The target is [ribosomal protein bS18]-alanine N-acetyltransferase from Youngiibacter.

Target sequence: MADVEIAVMTPTHIGEVHDISLASFPVSWSREDLLKEVYSDNSLNLVALEDGKVAGYINIWYVYDEADVINVAVREDSRKRGIGRKLMLEAIVRLMDKGITDIYLEVRVSNLPAQSLYRALGFNAIGVRRKYYSNGEDAYNMHLEIKAQKPR

Starting minibinder: SLEEALRPLPEDLRPLVLEAIEEIVRRERGRRYEILYVRDVESGEAYLVRFHVELEDGELRPSFVAVRRVDGEVEIHEKAPGINLRYRVRAR

Folding the sequences together gives this model.
Amino acid sequence: MADVEIAVMTPTHIGEVHDISLASFPVSWSREDLLKEVYSDNSLNLVALEDGKVAGYINIWYVYDEADVINVAVREDSRKRGIGRKLMLEAIVRLMDKGITDIYLEVRVSNLPAQSLYRALGFNAIGVRRKYYSNGEDAYNMHLEIKAQKPR
Amino acid sequence: SLEEALRPLPEDLRPLVLEAIEEIVRRERGRRYEILYVRDVESGEAYLVRFHVELEDGELRPSFVAVRRVDGEVEIHEKAPGINLRYRVRAR
């Protein structure tokens, strides 16, 4: 079993993060935007490292008691190894430590693997955003409440 | 409609939020925006406004404006890809 470490995203990761973003999304943040995000307040940016190489990443924005998962992606040749789950779990733990009580995300209605993962983590669909994505696809809006669940 | 989407937001905060949204749209060179929701996040003292900016190629970029009443002022937080600005303005 390869060791996968979840670490804070740094400038040295941006090239690999950008490559994953280009392969994962129809439109990607620029390298400059990703770099600004690394230094941004109210952002939690993590990478999954497999043998020192970036296998996945997550960008989260938070404000007040709430967080939004903005991007999460795993490199195509690293999928189905639980990396997305490790990224999400570590993010949840770190958000809990920051006093965040509510996490939101949007997910394509066609993305059944991601939906299944989020439900397994305790997210529930709370609505549908029609034509949310650029190709006209709807999104489920999903929510996890974390403060009341397991403080210990 | 825009007016309907902003209804949960107190009327005195709406001009400030709209100005902040429009500034984000200009900085991103967007051609329009759509408010997804407004959420009361601190018992009437703070609000989060989530929206998309639509770029010329039809790309929808995530953004928010958060507003909070602080000591007679309004704190505004503008966030979008490459944008993270926090400042206070005097309430009007």
């Amino acid at each position: 079993m390869a060791d996968v470490e979840i670490a804070v995203m740094t400038p040295t990761h941006i090239g690999e993060v950008h490559d994953i973003s280009l392969a994962s999304f129809p439109v990607s943040w620029s390298r400059e935007d990703l770099l600004k995000e690394v230094y941004s307040d109210n952002s939690l940016n993590l990478v999954a490292l497999e043998d020192g190489k970036v296998a996945g990443y997550i960008n989260i924005w938070y404000v007040y008691d709430e967080a939004d998962v903005i991007n999460v992606a795993v490199r195509e040749d690293s999928r189905k190894r639980g990396i997305g789950r490790k990224l999400m779990l570590e993010a949840i733990v770190r958000l809990m430590d920051k006093g965040i009580t509510d996490i939101y995300l949007e997910v394509r209605v066609s993305n059944l693997p991601a939906q299944s993962l989020y439900r397994a983590l305790g997210f529930n669909a709370i609505g549908v955003r029609r034509k949310y994505y650029s190709n006209g696809e709807d999104a489920y809006n999903m929510h996890l409440e974390i403060k009341a669940q397991k403080p210990r | 409609s825009l007016e309907e989407a902003l209804r949960p937001l107190p009327e005195d905060l709406r001009p400030l939020v709209l100005e902040a949204i429009e500034e984000i749209v200009r900085r991103e060179r967007g051609r329009r925006y759509e408010i997804l929701y407004v959420r009361d996040v601190e018992s009437g003292e703070a609000y989060l406004v989530r929206f998309h900016v639509e770029l010329e190629d039809g790309e929808l970029r995530p953004s928010f404006v958060a507003v909070r009443r602080v000591d007679g002022e309004v704190e505004i937080h503008e966030k979008a890809p490459g944008i993270n600005l926090r400042y206070r303005v005097r309430a009007r």

All structures, and all judgments of whether a change helps or harms binding, are computed rather than measured.

Problem 1. What happens if binder Lys79, in strand 4, is changed to Leu?

Solution. Predicted affinity is far lower, so the starting design remains the running best. Lys79 forms a salt bridge with target Glu37, hydrogen-bonds to Ser40, Ser43 and the Asp41 backbone, and rests against Trp61. Leucine cannot supply those polar bonds, which may be why the variant has no reliable placement.

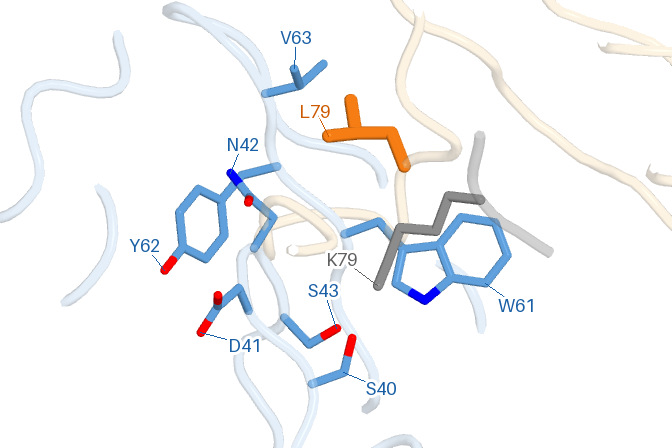
Lys79 to Leu on the earlier pose near target Ser40, Asp41, Ser43 and Trp61, with the old side chain gray, the new one orange and target residues blue. Each close-up shows one of several predicted models, with close polar atoms joined by dashes; the text goes by what most predictions agree on, which may be fewer bonds.

Problem 2. How does binder Arg68 to His, in strand 3, fare?

Solution. It is predicted to be very damaging and is dropped. Arg68 lies against target Tyr64, whereas the histidine meets Tyr132 in a shifted pose, and binder Pro62 loses target Trp61. The shorter side chain may be unable to hold the original arrangement.

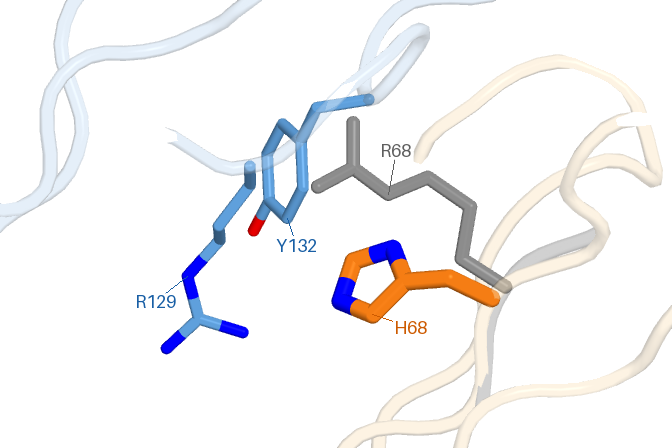
Arg68 to His near target Arg129 and Tyr132, with the old binder overlaid on the new pose.

Problem 3. What follows from binder Val41 to Ile, in a loop?

Solution. The variant is a much poorer predicted binder and is discarded. Val41 packs against target Tyr64, but with isoleucine no dependable pose emerges. Even one extra carbon may be too much here.

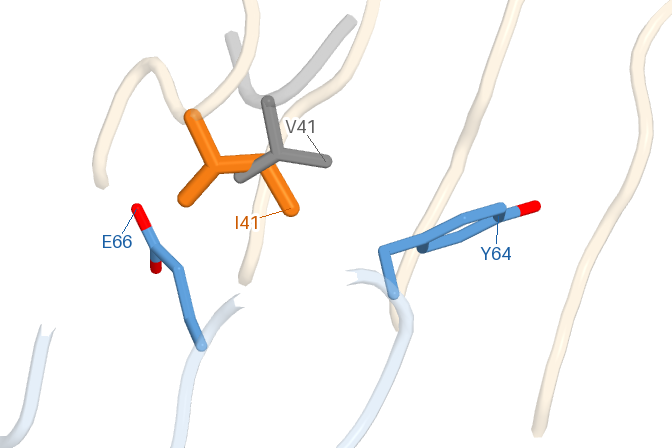
Val41 to Ile beside target Tyr64 and Glu66.

Problem 4. What is the effect of binder Ala80 to Leu, in strand 4?

Solution. Predicted affinity is much lower, and alanine stays. Ala80 only grazes target Trp61, and the leucine variant cannot be placed with confidence. A light contact need not mean spare room.

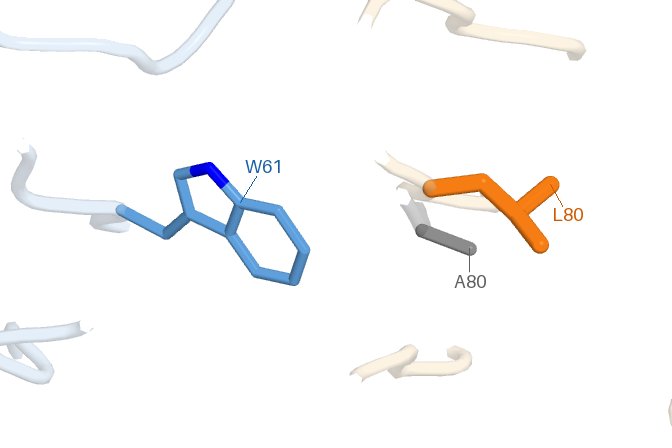
Ala80 to Leu beside target Trp61.

Problem 5. How does binder Pro81 to Arg, in a loop, compare?

Solution. This change is predicted to be advantageous and gives a new running best. Proline packs on target Trp29 and Trp61, while arginine keeps Trp29 and reaches Asp33, whose negative charge plausibly suits it. Elsewhere, binder Tyr37 and Arg50 gain contacts with target Glu66, although Arg50 loses its salt bridge to target Glu106 and binder Ala46 leaves target Tyr64.

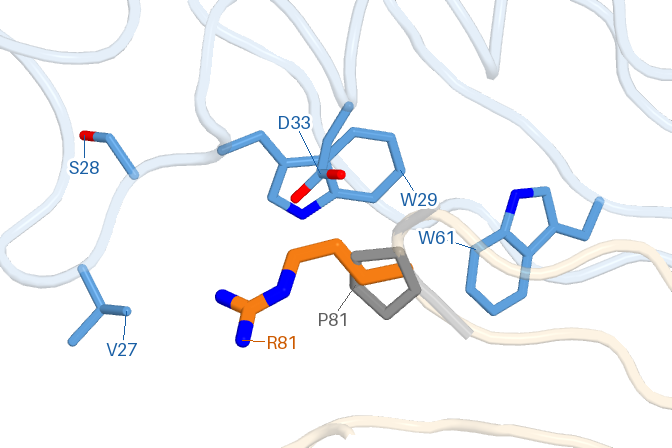
Pro81 to Arg near target Trp29, Asp33 and Trp61.

Problem 6. What does binder Arg50 to Glu, in strand 2, do?

Solution. It makes a far poorer predicted binder and is rejected. Arg50 forms salt bridges with target Glu66 and Asp68. Glutamate instead puts a negative charge close to target Asp68 and Glu106, probably turning attraction into repulsion.

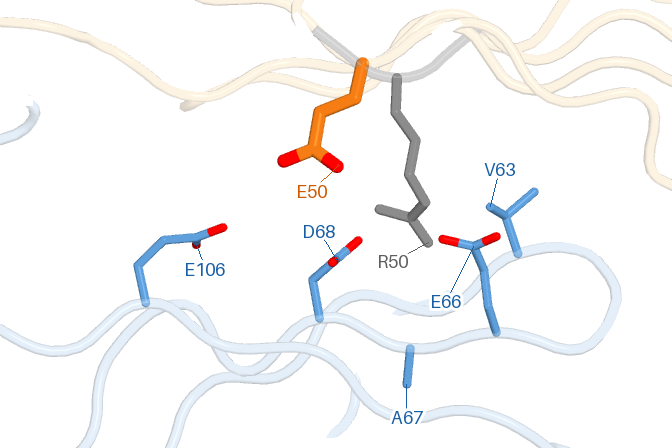
Arg50 to Glu near target Glu66, Asp68 and Glu106.

Problem 7. What comes of binder Phe64 to Tyr, in strand 3?

Solution. Predicted affinity is sharply lower, so phenylalanine remains. Its ring rests on target Val63, and the tyrosine variant finds no convincing pose. The added hydroxyl may be hard to accommodate against this nonpolar side chain.

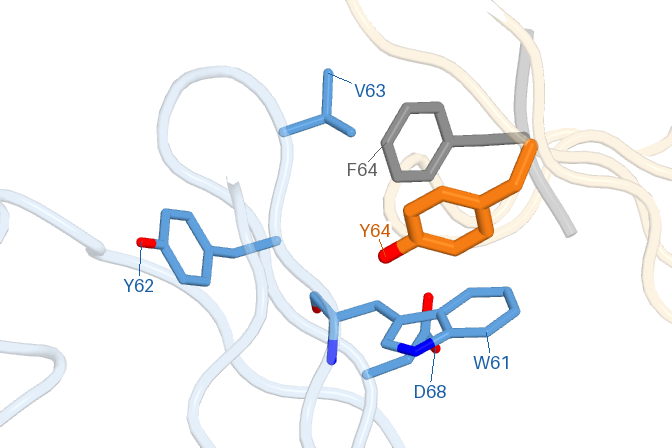
Phe64 to Tyr near target Trp61, Val63 and Asp68.

Problem 8. How does binder Gly82 to Ala, in a loop, turn out?

Solution. The change is predicted to be severely damaging and is set aside. Gly82 merely brushes target Asp33 and Lys36, yet alanine leaves the pose uncertain. The contacts explain little, though the loop may need a backbone shape that glycine adopts more easily.

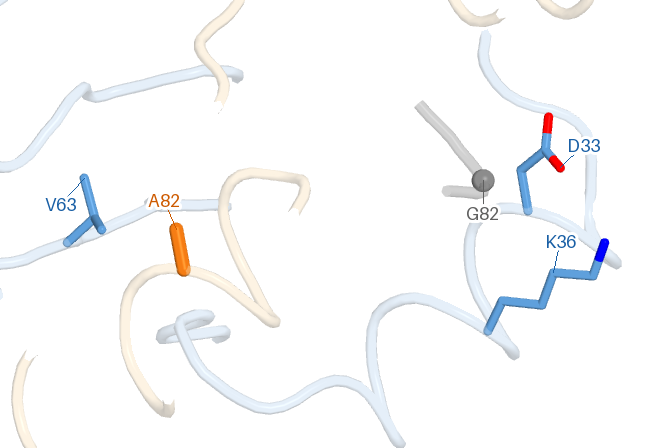
Gly82 to Ala on the earlier pose near target Asp33 and Lys36.

Problem 9. What happens with binder Arg50 to Lys, in strand 2?

Solution. Predicted affinity is higher, and this becomes the running best, carrying Arg81 with it. Lysine keeps the salt bridges to target Glu66 and Asp68 and also packs against Glu66. Binder Ala46 regains target Tyr64, while binder Glu59 loses target Tyr133. A slimmer positive side chain may fit this acidic patch more comfortably.

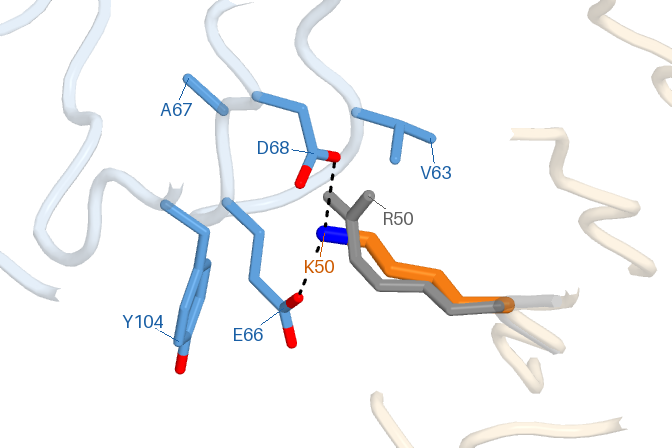
Arg50 to Lys near target Glu66, Asp68 and Tyr104.

Problem 10. What about binder Lys50 to Ile at the same position?

Solution. The result is a much poorer predicted binder, and lysine is retained. Isoleucine cannot replace the salt bridges to target Glu66 and Asp68, and no trustworthy pose is found. Together with the glutamate round, this suggests that the site needs positive charge.

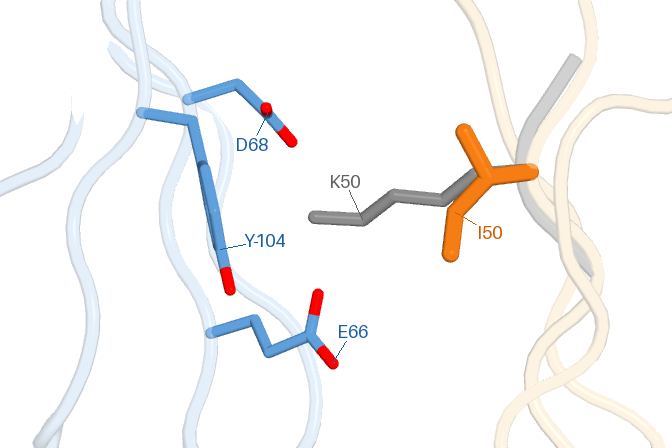
Lys50 to Ile on the earlier pose near target Glu66 and Asp68.

Problem 11. Where does binder Tyr37 to Phe, in strand 1, lead?

Solution. Predicted affinity is lower, so tyrosine stays. Tyr37 both hydrogen-bonds to target Glu66 and packs against it. Phenylalanine hardly reaches that residue, and binder Leu48 loses contact with it too. The hydroxyl probably helps secure this part of the interface.

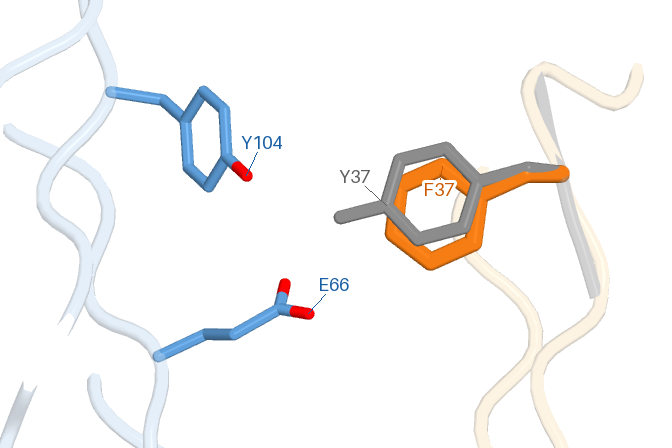
Tyr37 to Phe near target Glu66 and Tyr104.

Problem 12. How does binder Leu36 to Tyr, in strand 1, perform?

Solution. It is predicted to be tolerated, with about the same affinity, and the running best is unchanged. Both side chains lie against target Arg129. Binder Phe64 picks up target Trp61, and the binder Val67 backbone bonds to target Tyr64, but hydrogen bonds to the backbones of target Tyr132 and Val27 disappear. Gains and losses may roughly cancel.

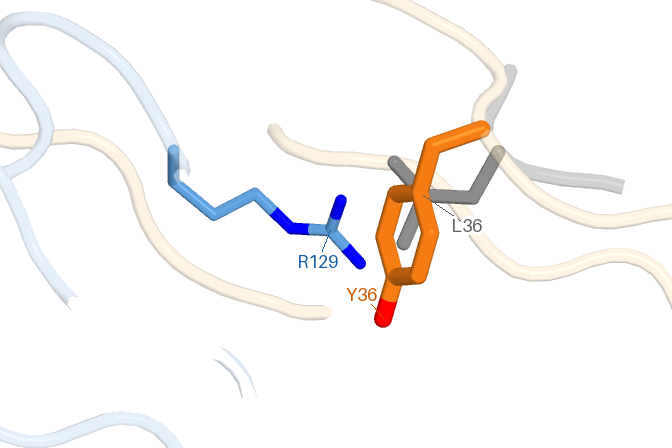
Leu36 to Tyr beside target Arg129.

Problem 13. What results from binder Ala80 to Glu, in strand 4?

Solution. Predicted affinity is far lower, and the change is dropped. Alanine's slight contact with target Trp61 gives way to no consistent contact. The pose shifts, costing packing against target Arg129, Glu66 and Tyr64. Since leucine also fares badly, size seems a likelier cause than charge alone.

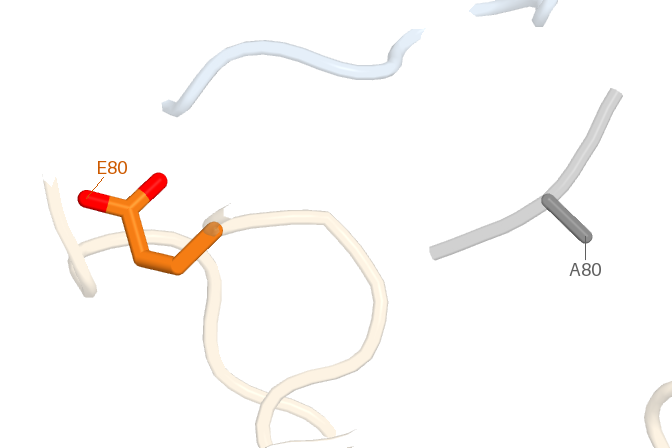
Ala80 to Glu, with the old binder overlaid on the new pose and no target residue near enough to draw.

Problem 14. What is the outcome of binder Ala46 to Val, in strand 2?

Solution. This is a poorer predicted binder and is not kept. Both residues touch target Tyr64. Although binder Lys79 gains a salt bridge to target Glu37, binder Tyr37 and Lys50 stop packing on target Glu66, and binder His52 leaves target Arg129. The bulkier valine may nudge the sheet out of its close fit.

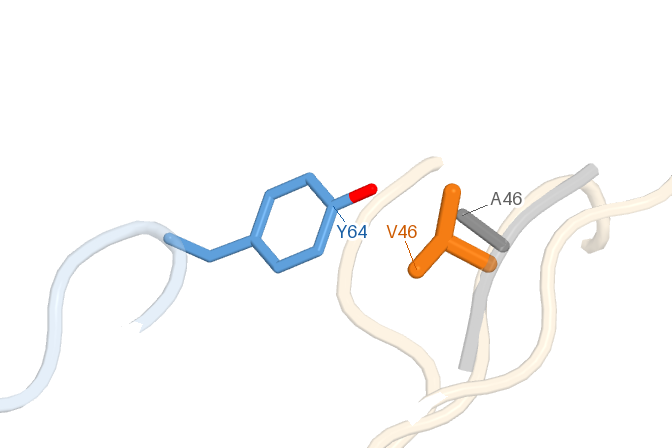
Ala46 to Val beside target Tyr64.

Problem 15. How does binder Leu48 to Asn, in strand 2, fare?

Solution. It is predicted to be highly damaging, so leucine stays. Leu48 nestles against target Val63, Tyr64 and Glu66, while the asparagine variant has no reliable pose. A polar amide is probably a poor substitute for this hydrophobic packing.

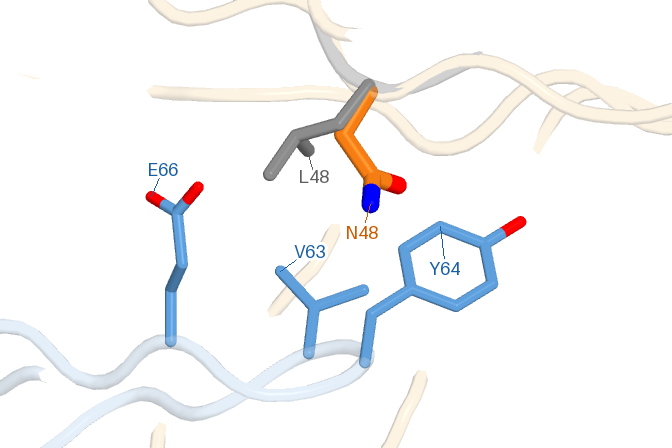
Leu48 to Asn on the earlier pose near target Val63, Tyr64 and Glu66.

Problem 16. What does binder Phe64 to Val, in strand 3, bring?

Solution. Predicted affinity is much lower, and the variant is rejected. Phenylalanine's packing on target Val63 is replaced by a glancing contact with Asp68, and the pose moves, losing packing on target Glu66. Valine is presumably too small and tyrosine too large or polar.

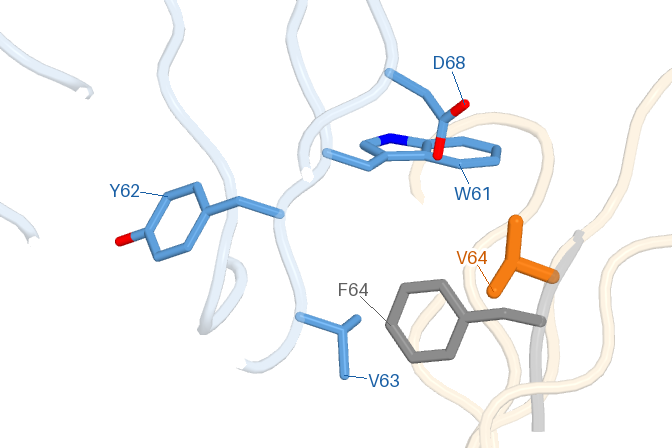
Phe64 to Val near target Trp61, Val63 and Asp68.

Problem 17. What follows from binder Arg81 to Gly, in a loop?

Solution. The variant is a poorer predicted binder, and arginine remains. In the running best, Arg81 packs on target Trp29 and Asp33 and forms a salt bridge with the latter. Glycine only skims them, and some packing on target Glu66 is also lost. As with proline, the lack of a long positive side chain is a likely cause.

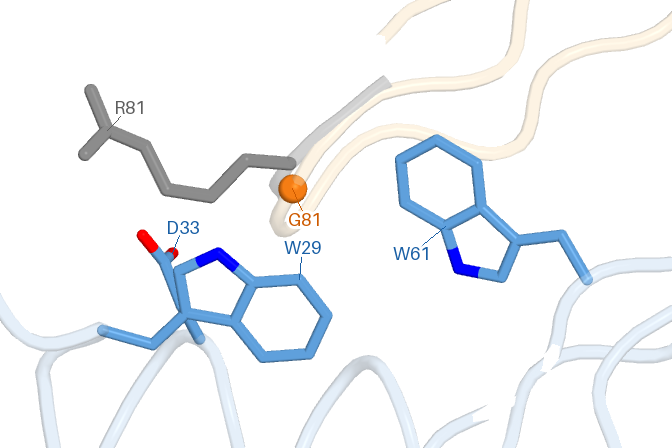
Arg81 to Gly near target Trp29, Asp33 and Trp61.

The best design overall comes from round 9 and combines Pro81 to Arg with Arg50 to Lys. Its predicted affinity is far higher than that of the starting design, and its interface is modelled with confidence.

Final sequence: SLEEALRPLPEDLRPLVLEAIEEIVRRERGRRYEILYVRDVESGEAYLVKFHVELEDGELRPSFVAVRRVDGEVEIHEKARGINLRYRVRAR

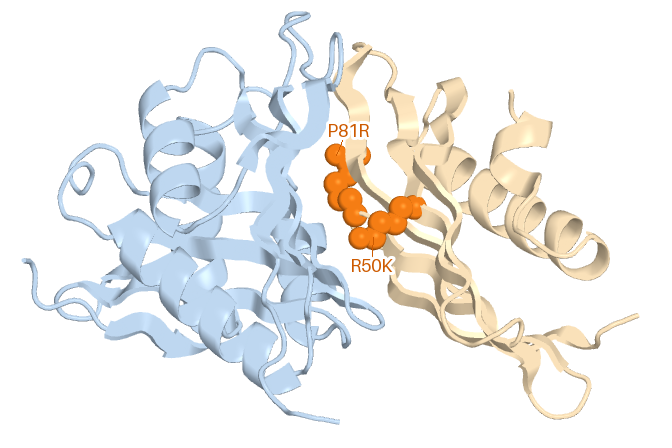
The final complex, with the target pale blue, the binder pale orange and the changed side chains, Lys50 and Arg81, as orange spheres.

Against this target, the predictions favor positive side chains facing acidic ones: binder Lys50 at target Glu66 and Asp68, and binder Arg81 at target Asp33 and Trp29. They also favor hydrogen-bond donors, with binder Tyr37 at target Glu66 and binder Lys79 at target Ser43 and the Asp41 backbone. Around target Val63 and Tyr64, they prefer closely sized nonpolar residues, namely binder Val41, Ala46, Leu48 and Phe64. Binder position 68 does better with arginine than histidine, while position 36 accepts leucine or tyrosine. The predictions argue against losing the positive charge at binder positions 50, 79 and 81, adding polarity at 48, resizing 64, or adding bulk at 41, 46, 80 and 82.